User: The target is ribosomal protein uL30 from Desulfurococcus amylolyticus: MVKLYAILRIRGQSDTPPDVEYTLKLLRLHKKYHLVIYPAEQPGLEGMLEKVKDWVTWGEINKPTLVKLFKARGRASGGIRITDEYIAKVFAEQGIKDIEGFAEALLEGKLVLHKLENIVKPVFRLHPPRGGFDGSSKKPFNMKGELGYRGEKINELIERML

The starting design is a 76-residue minibinder: DEEEFDTYQEAFKYIEENMKDWDDDDPYILSDRNENGKITVRRETEEEIEAFKEMLKTKYGFTQEEVDKLYEESQQ

Co-folded model of the target and the binder:
């Protein structure tokens, strides 16, 4: 099993330094409330997260949250909603039969989301969190804020933003 | 319609210059370094969406009716 980080941009472009904005764009985080998923051990990711830590929050996404995310926000080229039927056809050669199997393949490291060339788009546009954020968008999560690493708590945040 | 770059800075500059006024959808696919060590960026145009629809039929066995249904349902 591989660790997958879900990385969510929570601060917008206003007052964002240019080198931070460039790093956010490398991560595909062009706008507030966009979410991306990368293997935690992807080369260079740790350095990029350190540079953008005051603009994003991240943590380990689990299988149930992945499934919900794909069902609610998963898209392919031209805005197609991904479904179990779509997944079964496009990943037939890999023996993947539904969104749950797709999520498992990602967690097993058999597929890498950002390498799928819009068969499944690697960026998810989320809704602002229902009930709002619990903490300041200008403080780290461990200091009663929303920024930076939050571990498995990323899953409950994502679910409030679907 | 793929563009290749030696550095992420060059790829970013290209994306920023070509994405600045675009919608929330990510119209560019930024790839990891390929076998030649190049970073690639490719644009998603209306022509590429139509090519994607054809690929669904020719590579993945969708019928035209299935493709039409996918796009109709996605507008809901």

Where do they meet?

Reply: The binder's first helix lies against target Tyr22, Lys25 and Leu26, and the following loop reaches target Arg28, Asn118 and Arg125. Its second and third helices cover target Ala76 to Arg81 and a patch around Val90. All structures and outcomes here are model predictions, not experimental results. Each variant is compared with the template, the best design so far.

User: Binder loop residue Phe62 rests on target Tyr86, Lys89 and Val90, and Glu66, in the third helix, pairs with that lysine. Does Phe62Ala+Glu66Tyr hold onto the target as well as before?

Reply: Yes, about as well, by prediction. Ala62 only grazes target Lys89, while Tyr66 lies against target Glu85 and Lys89. The new ring may offset the lost one. The template stays.

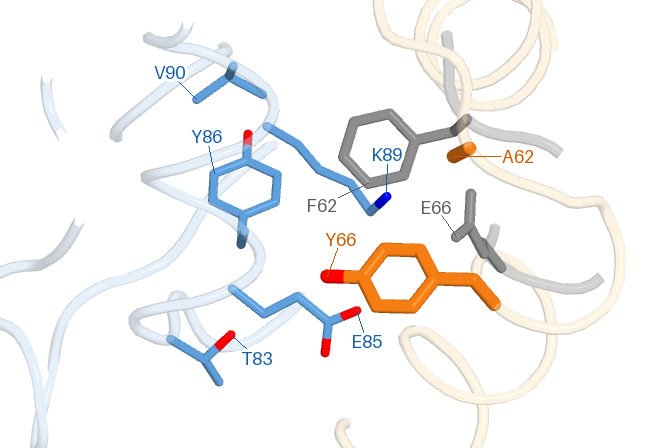
Phe62Ala+Glu66Tyr near target Glu85, Tyr86, Lys89 and Val90, with old side chains gray, new ones orange and target residues blue. Throughout, dashed lines are the polar contacts of just the one model drawn; the description keeps to bonds found in a majority of the models.

User: Binder loop residue Glu44 hydrogen-bonds to target Ser77 and pairs with target Lys121, while Tyr60, in the second helix, touches target Val90. Is Glu44Met+Tyr60Phe going to bind worse?

Reply: Yes, it is predicted to bind worse. No reliable placement emerges, so the new contacts are unknown. Both changes remove polar groups, and either loss could matter.

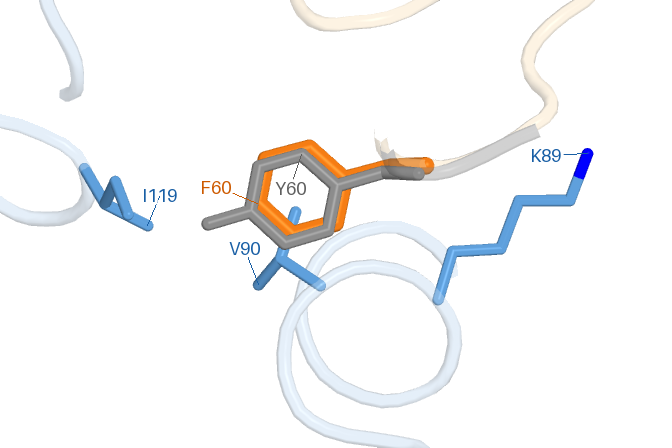
Tyr60Phe beside target Lys89, Val90 and Ile119.

User: The backbone of binder loop residue Leu30 bonds to target Arg28, and Phe62 sits on target Tyr86, Lys89 and Val90. Does Leu30Glu+Phe62Trp leave binding intact?

Reply: No, it impairs predicted binding, and the binder's position becomes uncertain. The added charge or the bulkier ring could be responsible.

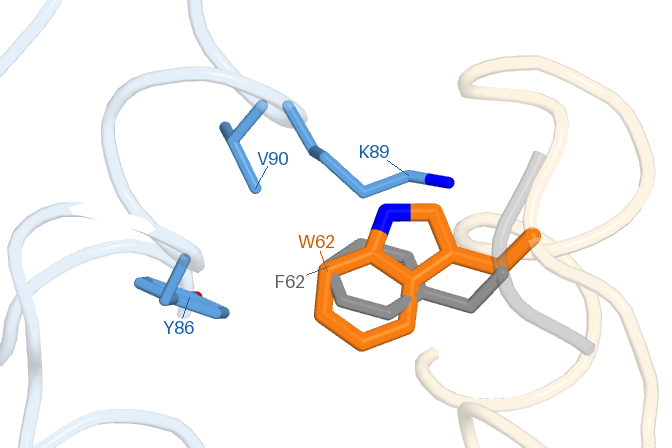
Phe62Trp beside target Tyr86, Lys89 and Val90.

User: In the binder's first helix, Phe12 contacts target Tyr22, Lys25 and Leu26. Loop residue Asp24 forms a salt bridge with target Arg125. How would binding shift with Phe12Tyr+Asp24Glu?

Reply: It would likely weaken. The modelled binder moves, with Tyr12 hydrogen-bonding to target Glu21 and His30, and Glu24 holding target Arg125 only through its backbone. The hydroxyl may draw the ring toward polar partners, though the two changes are not separated.

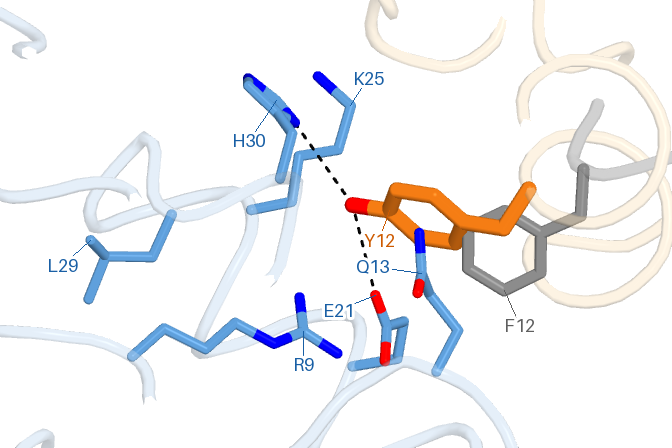
Phe12Tyr near target Gln13, Glu21 and His30, with the old binder laid onto the new pose.

User: Ile49, in the binder's second helix, leans on target Gly78. Is Ile49Ser a stronger or weaker binder than the template?

Reply: Neither, it is predicted to be about on par. Ser49 hardly reaches that glycine, suggesting that this small hydrophobic contact contributes little.

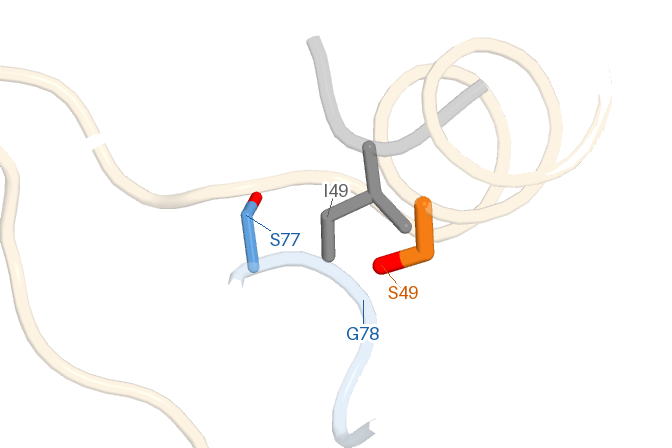
Ile49Ser beside target Ser77 and Gly78.

User: Binder Leu30 has its backbone bond to target Arg28, and Glu73, in the third helix, brushes target Arg81. What happens to affinity with Leu30Gln+Glu73Asp?

Reply: Predicted affinity rises, and this becomes the template. Gln30 only skims target Arg28 and Asp73 has no lasting contact, so the contacts do not explain the gain.

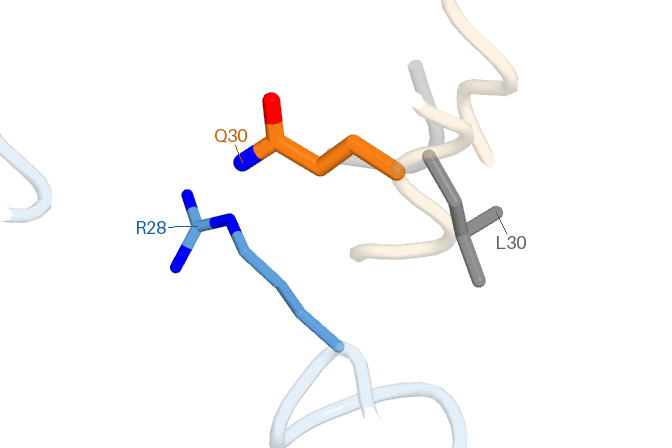
Leu30Gln near target Arg28, with the old binder laid onto the new pose.

User: Binder Phe12 now lies on target Glu21 and Lys25, and loop residue Trp22 grazes target Lys31. Does Phe12Tyr+Trp22Leu hold on as well as before?

Reply: No, it is expected to hold less well. The binder shifts, Tyr12 hydrogen-bonds to target Arg9, Glu21 and the His30 backbone, and Leu22 makes no stable contact. The hydroxyl's new bonds may come at the cost of a poorer overall fit.

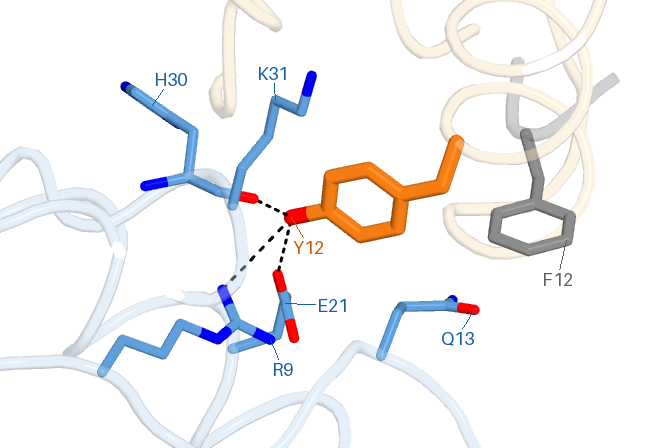
Phe12Tyr near target Arg9, Glu21 and His30, with the old binder laid onto the new pose.

User: Binder loop residue Asp25 lightly touches target Arg75 and Lys121. Is Asp25Tyr going to bind worse?

Reply: Yes, worse in the prediction. Tyr25 spreads over target Arg75, Gly78, Gly79 and Lys121, but binder Phe52 loses target Ala76 and Ile119. A small acid probably suits these basic neighbors better than a large ring.

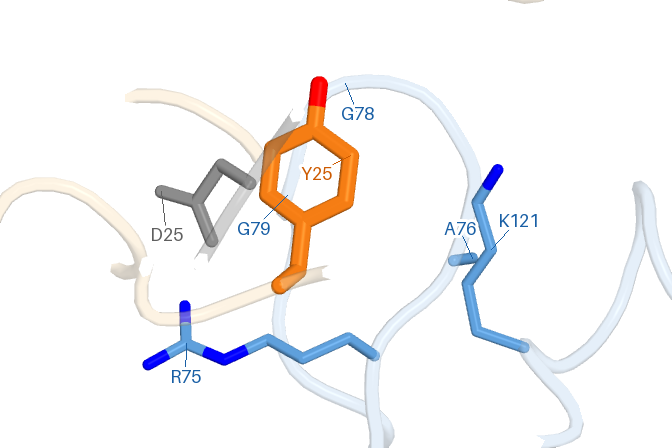
Asp25Tyr among target Arg75, Gly78, Gly79 and Lys121.

User: Next along the binder loop, Asp26 has no lasting target contact. Does Asp26Pro leave binding intact?

Reply: Yes, and it improves predicted binding. Pro26 settles against target His30, and the backbones of binder Lys20 and Asp21 bond to target Lys31. Proline restricts the backbone and may hold the loop in a shape that fits. The template takes on this change.

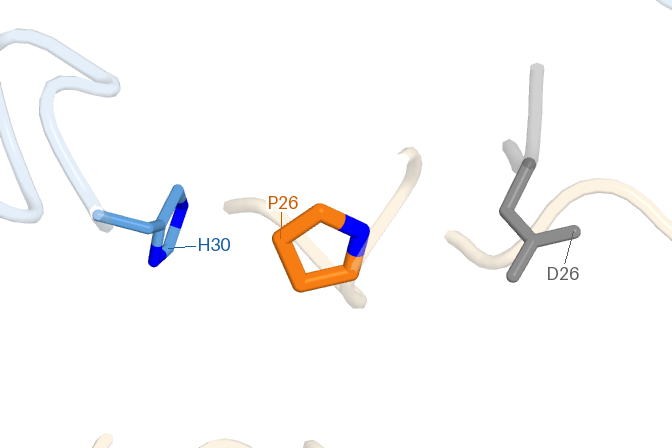
Asp26Pro near target His30, with the old binder laid onto the new pose.

User: In this template's first helix, Phe12 contacts target Tyr22, Lys25 and Leu26, and Met19 contacts target His30 and Lys31. How would binding shift with Phe12Tyr+Met19Ala?

Reply: It is predicted to weaken sharply. Tyr12 bonds to the backbone of target Glu21 and Tyr22, while Ala19 scarcely reaches target Lys31. Losing nonpolar packing at two points along the helix may explain the size of the drop.

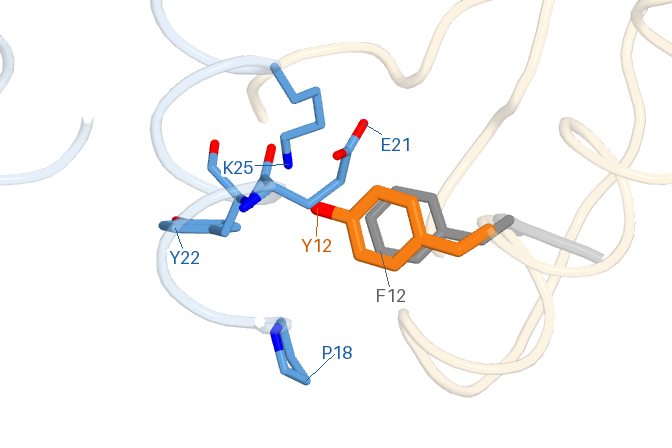
Phe12Tyr near target Glu21, Tyr22 and Lys25, with the old binder laid onto the new pose.

User: Binder Phe12 has those same partners, and Trp22 still brushes target Lys31. With Pro26 in place, is Phe12Tyr+Trp22Leu stronger or weaker than the template?

Reply: Weaker, as modelled. Tyr12 trades target Leu26 for Glu21, Leu22 makes only glancing contacts, and binder Glu16 loses its salt bridge to target Lys25. The more polar ring may seat the helix less well.

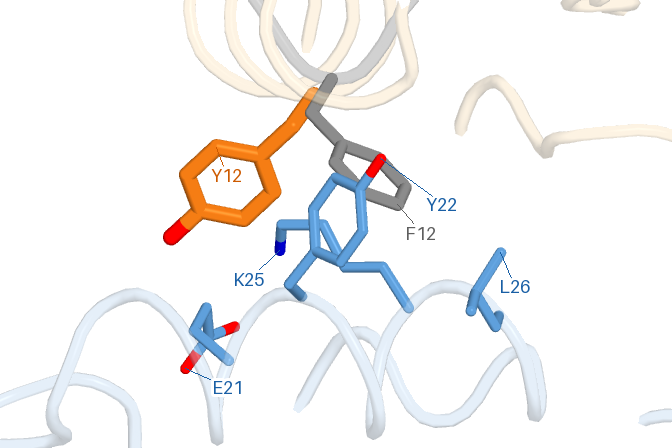
Phe12Tyr beside target Glu21, Tyr22, Lys25 and Leu26.

User: Binder Glu44 now bonds to target Ser77, Gly78 and Asn118 and pairs with target Lys121, while Phe12 sits as before. What happens to affinity with Phe12Val+Glu44Asn?

Reply: Computed affinity rises slightly, and both changes join the template. Val12 keeps target Tyr22 and Lys25, while Asn44 has no steady partner. Binder Phe52 gains target Ala76, and binder Tyr60 gains target Ile119. Neither the ring nor the glutamate seems essential here, but which change helps is unresolved.

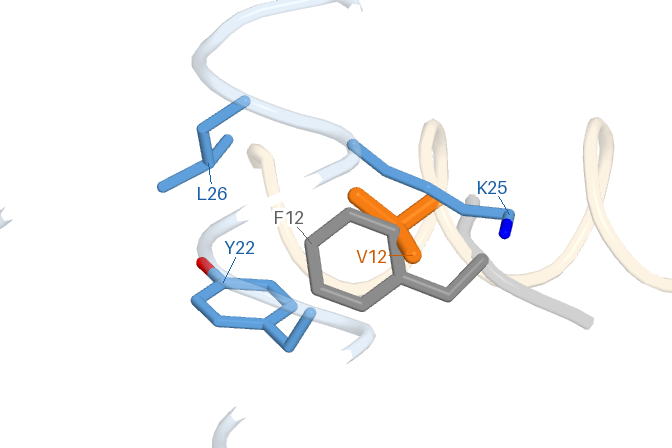
Phe12Val beside target Tyr22, Lys25 and Leu26.

User: Tyr8, in the binder's first helix, rests on target Leu26, and Trp22 skims target Lys31. Does Tyr8Phe+Trp22Leu hold on as well as before?

Reply: Yes, about as well in the prediction. Both new residues keep those contacts, so the hydroxyl at position 8 looks dispensable. The template stays.

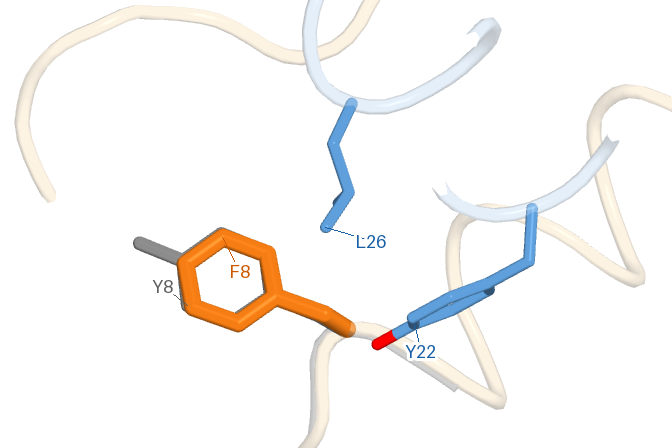
Tyr8Phe beside target Tyr22 and Leu26.

User: Phe52, in the binder's second helix, lies against target Ala76, Ser77 and Ile80. Is Phe52Tyr going to bind worse?

Reply: No, predicted binding is about equal. Tyr52 hydrogen-bonds to target Tyr86 and the Ser77 backbone, while binder Tyr71 switches its bond from target Ser77 to Gly78. The new bonds may merely balance the lost packing. The template keeps Phe52.

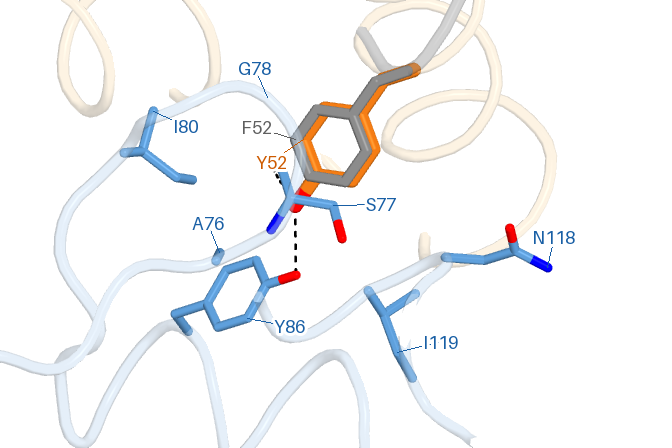
Phe52Tyr among target Ser77, Gly78, Ile80 and Tyr86.

User: Binder Trp22 has only its light contact with target Lys31. Does Trp22Leu alone leave binding intact?

Reply: Yes, predicted binding is essentially untouched, and the template stays. Leu22 grazes the same lysine. This points to Phe12Tyr as the likelier cause of the losses when the two were paired, although those templates differed.

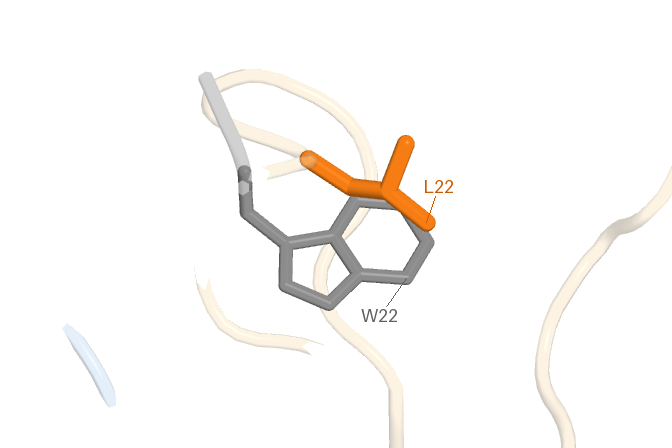
Trp22Leu, with no target residue close enough to be drawn.

User: Binder loop residue Tyr28 lies on target Arg28 and Pro122, and Phe52 on target Ala76, Ser77 and Ile80. How would binding shift with Tyr28Phe+Phe52Tyr?

Reply: It is expected to weaken greatly, and no dependable arrangement emerges. Since Phe52Tyr alone is tolerated, suspicion falls on Tyr28Phe or the combination. The template's contacts do not show why the Tyr28 hydroxyl would matter.

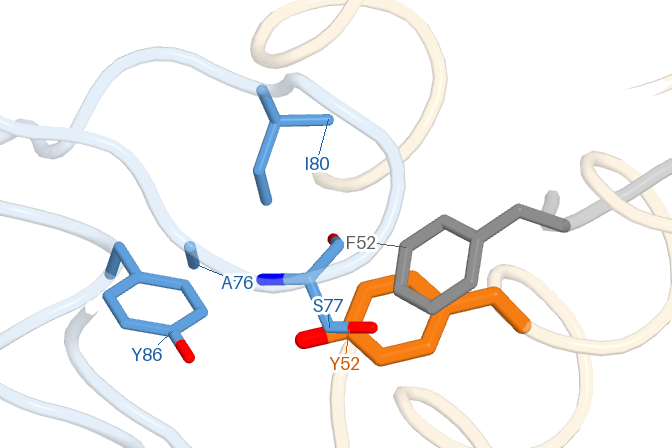
Phe52Tyr near target Ala76, Ser77, Ile80 and Tyr86, with the old binder laid onto the new pose.

User: Gln9, in the binder's first helix, touches and hydrogen-bonds to target Tyr22. Is Gln9Glu stronger or weaker than the template?

Reply: Neither, it is modelled as about on par and is not kept. Glu9 has no persistent contact, while binder Trp22 picks up target Arg125. The lost bond is probably minor or compensated.

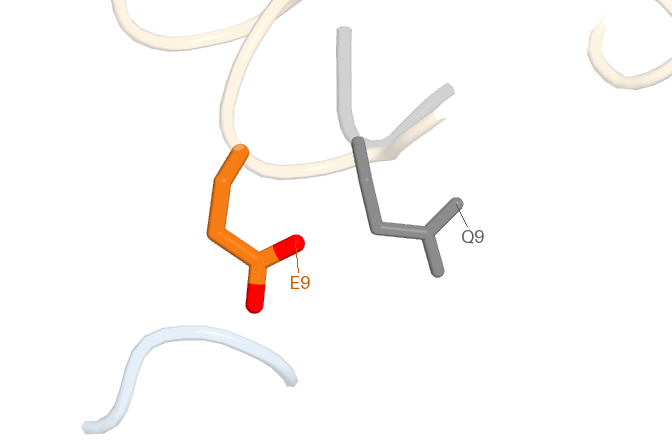
Gln9Glu, with the old binder laid onto the new pose and no target residue near enough to draw.

User: Ser74, in the binder's third helix, touches target Ile80 and bonds to the backbone of target Arg81. What happens to affinity with Ser74Leu?

Reply: Predicted affinity holds steady. Leu74 rests on target Gly79 instead, perhaps exchanging a hydrogen bond for packing of similar worth. The template keeps Ser74.

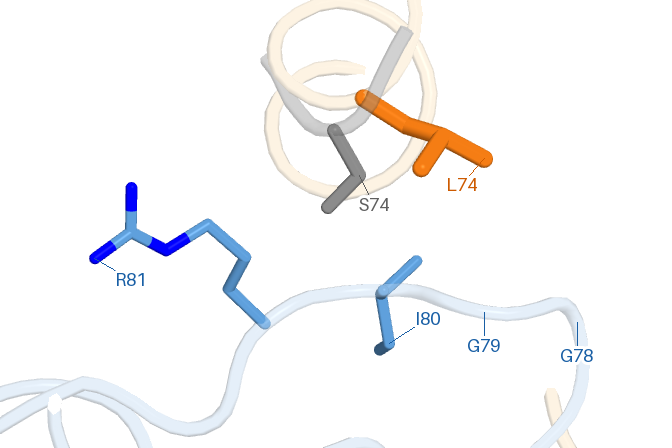
Ser74Leu beside target Gly79, Ile80 and Arg81.

User: Binder Tyr28 contacts target Arg28 and Pro122, and the backbone of its neighbor Ile29 bonds to that arginine. Does Tyr28Met+Ile29Tyr hold on as well as before?

Reply: No, it is predicted to hold far less well, with no trustworthy placement. Removing one ring and adding another next door may disrupt the loop's fit, though neither change is isolated.

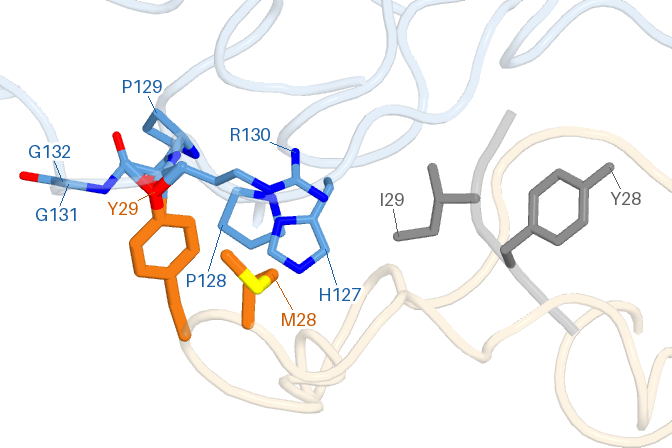
Tyr28Met+Ile29Tyr near target His127 to Gly132, with the old binder laid onto the new pose.

User: Which design is best overall?

Reply: The template carrying Phe12Val+Asp26Pro+Leu30Gln+Glu44Asn+Glu73Asp: DEEEFDTYQEAVKYIEENMKDWDDDPPYIQSDRNENGKITVRRNTEEEIEAFKEMLKTKYGFTQEEVDKLYEDSQQ

It is predicted to bind far better than the starting design, with moderate confidence in its interface.

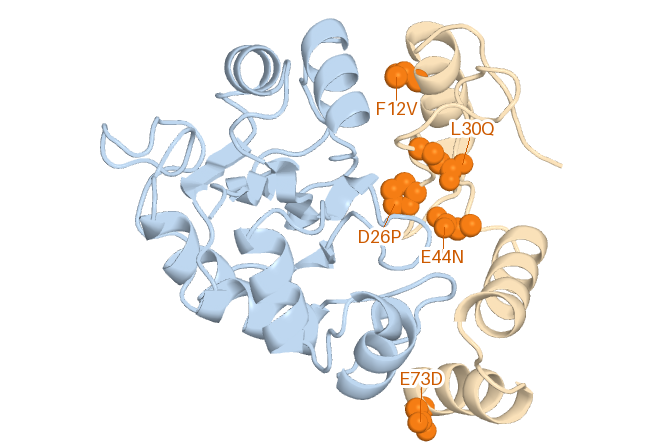
The final complex, with the target pale blue, the binder pale orange and side chains that differ from the start as orange spheres.

User: What does this target want from a binder?

Reply: The predictions favor a binder loop fitted along target Arg28, His30 and Lys31, partly through backbone hydrogen bonds. Proline at binder position 26 is the only change that helps in isolation. Tyr28 seems worth keeping, as both paired variants replacing it fare far worse. Binder Asp24 and Asp25 complement target Arg125 and Lys121, and tyrosine at 25 is disfavored. Binder Gln30 and Asp73 help as a pair, for unclear reasons.

Against target Tyr22 and Lys25, the predictions favor nonpolar valine or phenylalanine at binder position 12. Tyrosine is best avoided there, since every variant containing it loses ground, though always alongside another change. Either phenylalanine or tyrosine at position 8 can cover target Leu26.

Elsewhere, binder Phe52, Leu70 and Tyr71 supply hydrophobic packing around target Ile80, as binder Tyr60 and Phe62 do around target Val90. Binder positions 9, 22, 49, 52 and 74 each tolerate the substitution tried, without gain. Extra bulk or additional hydrogen bonds alone do not reliably improve predicted binding.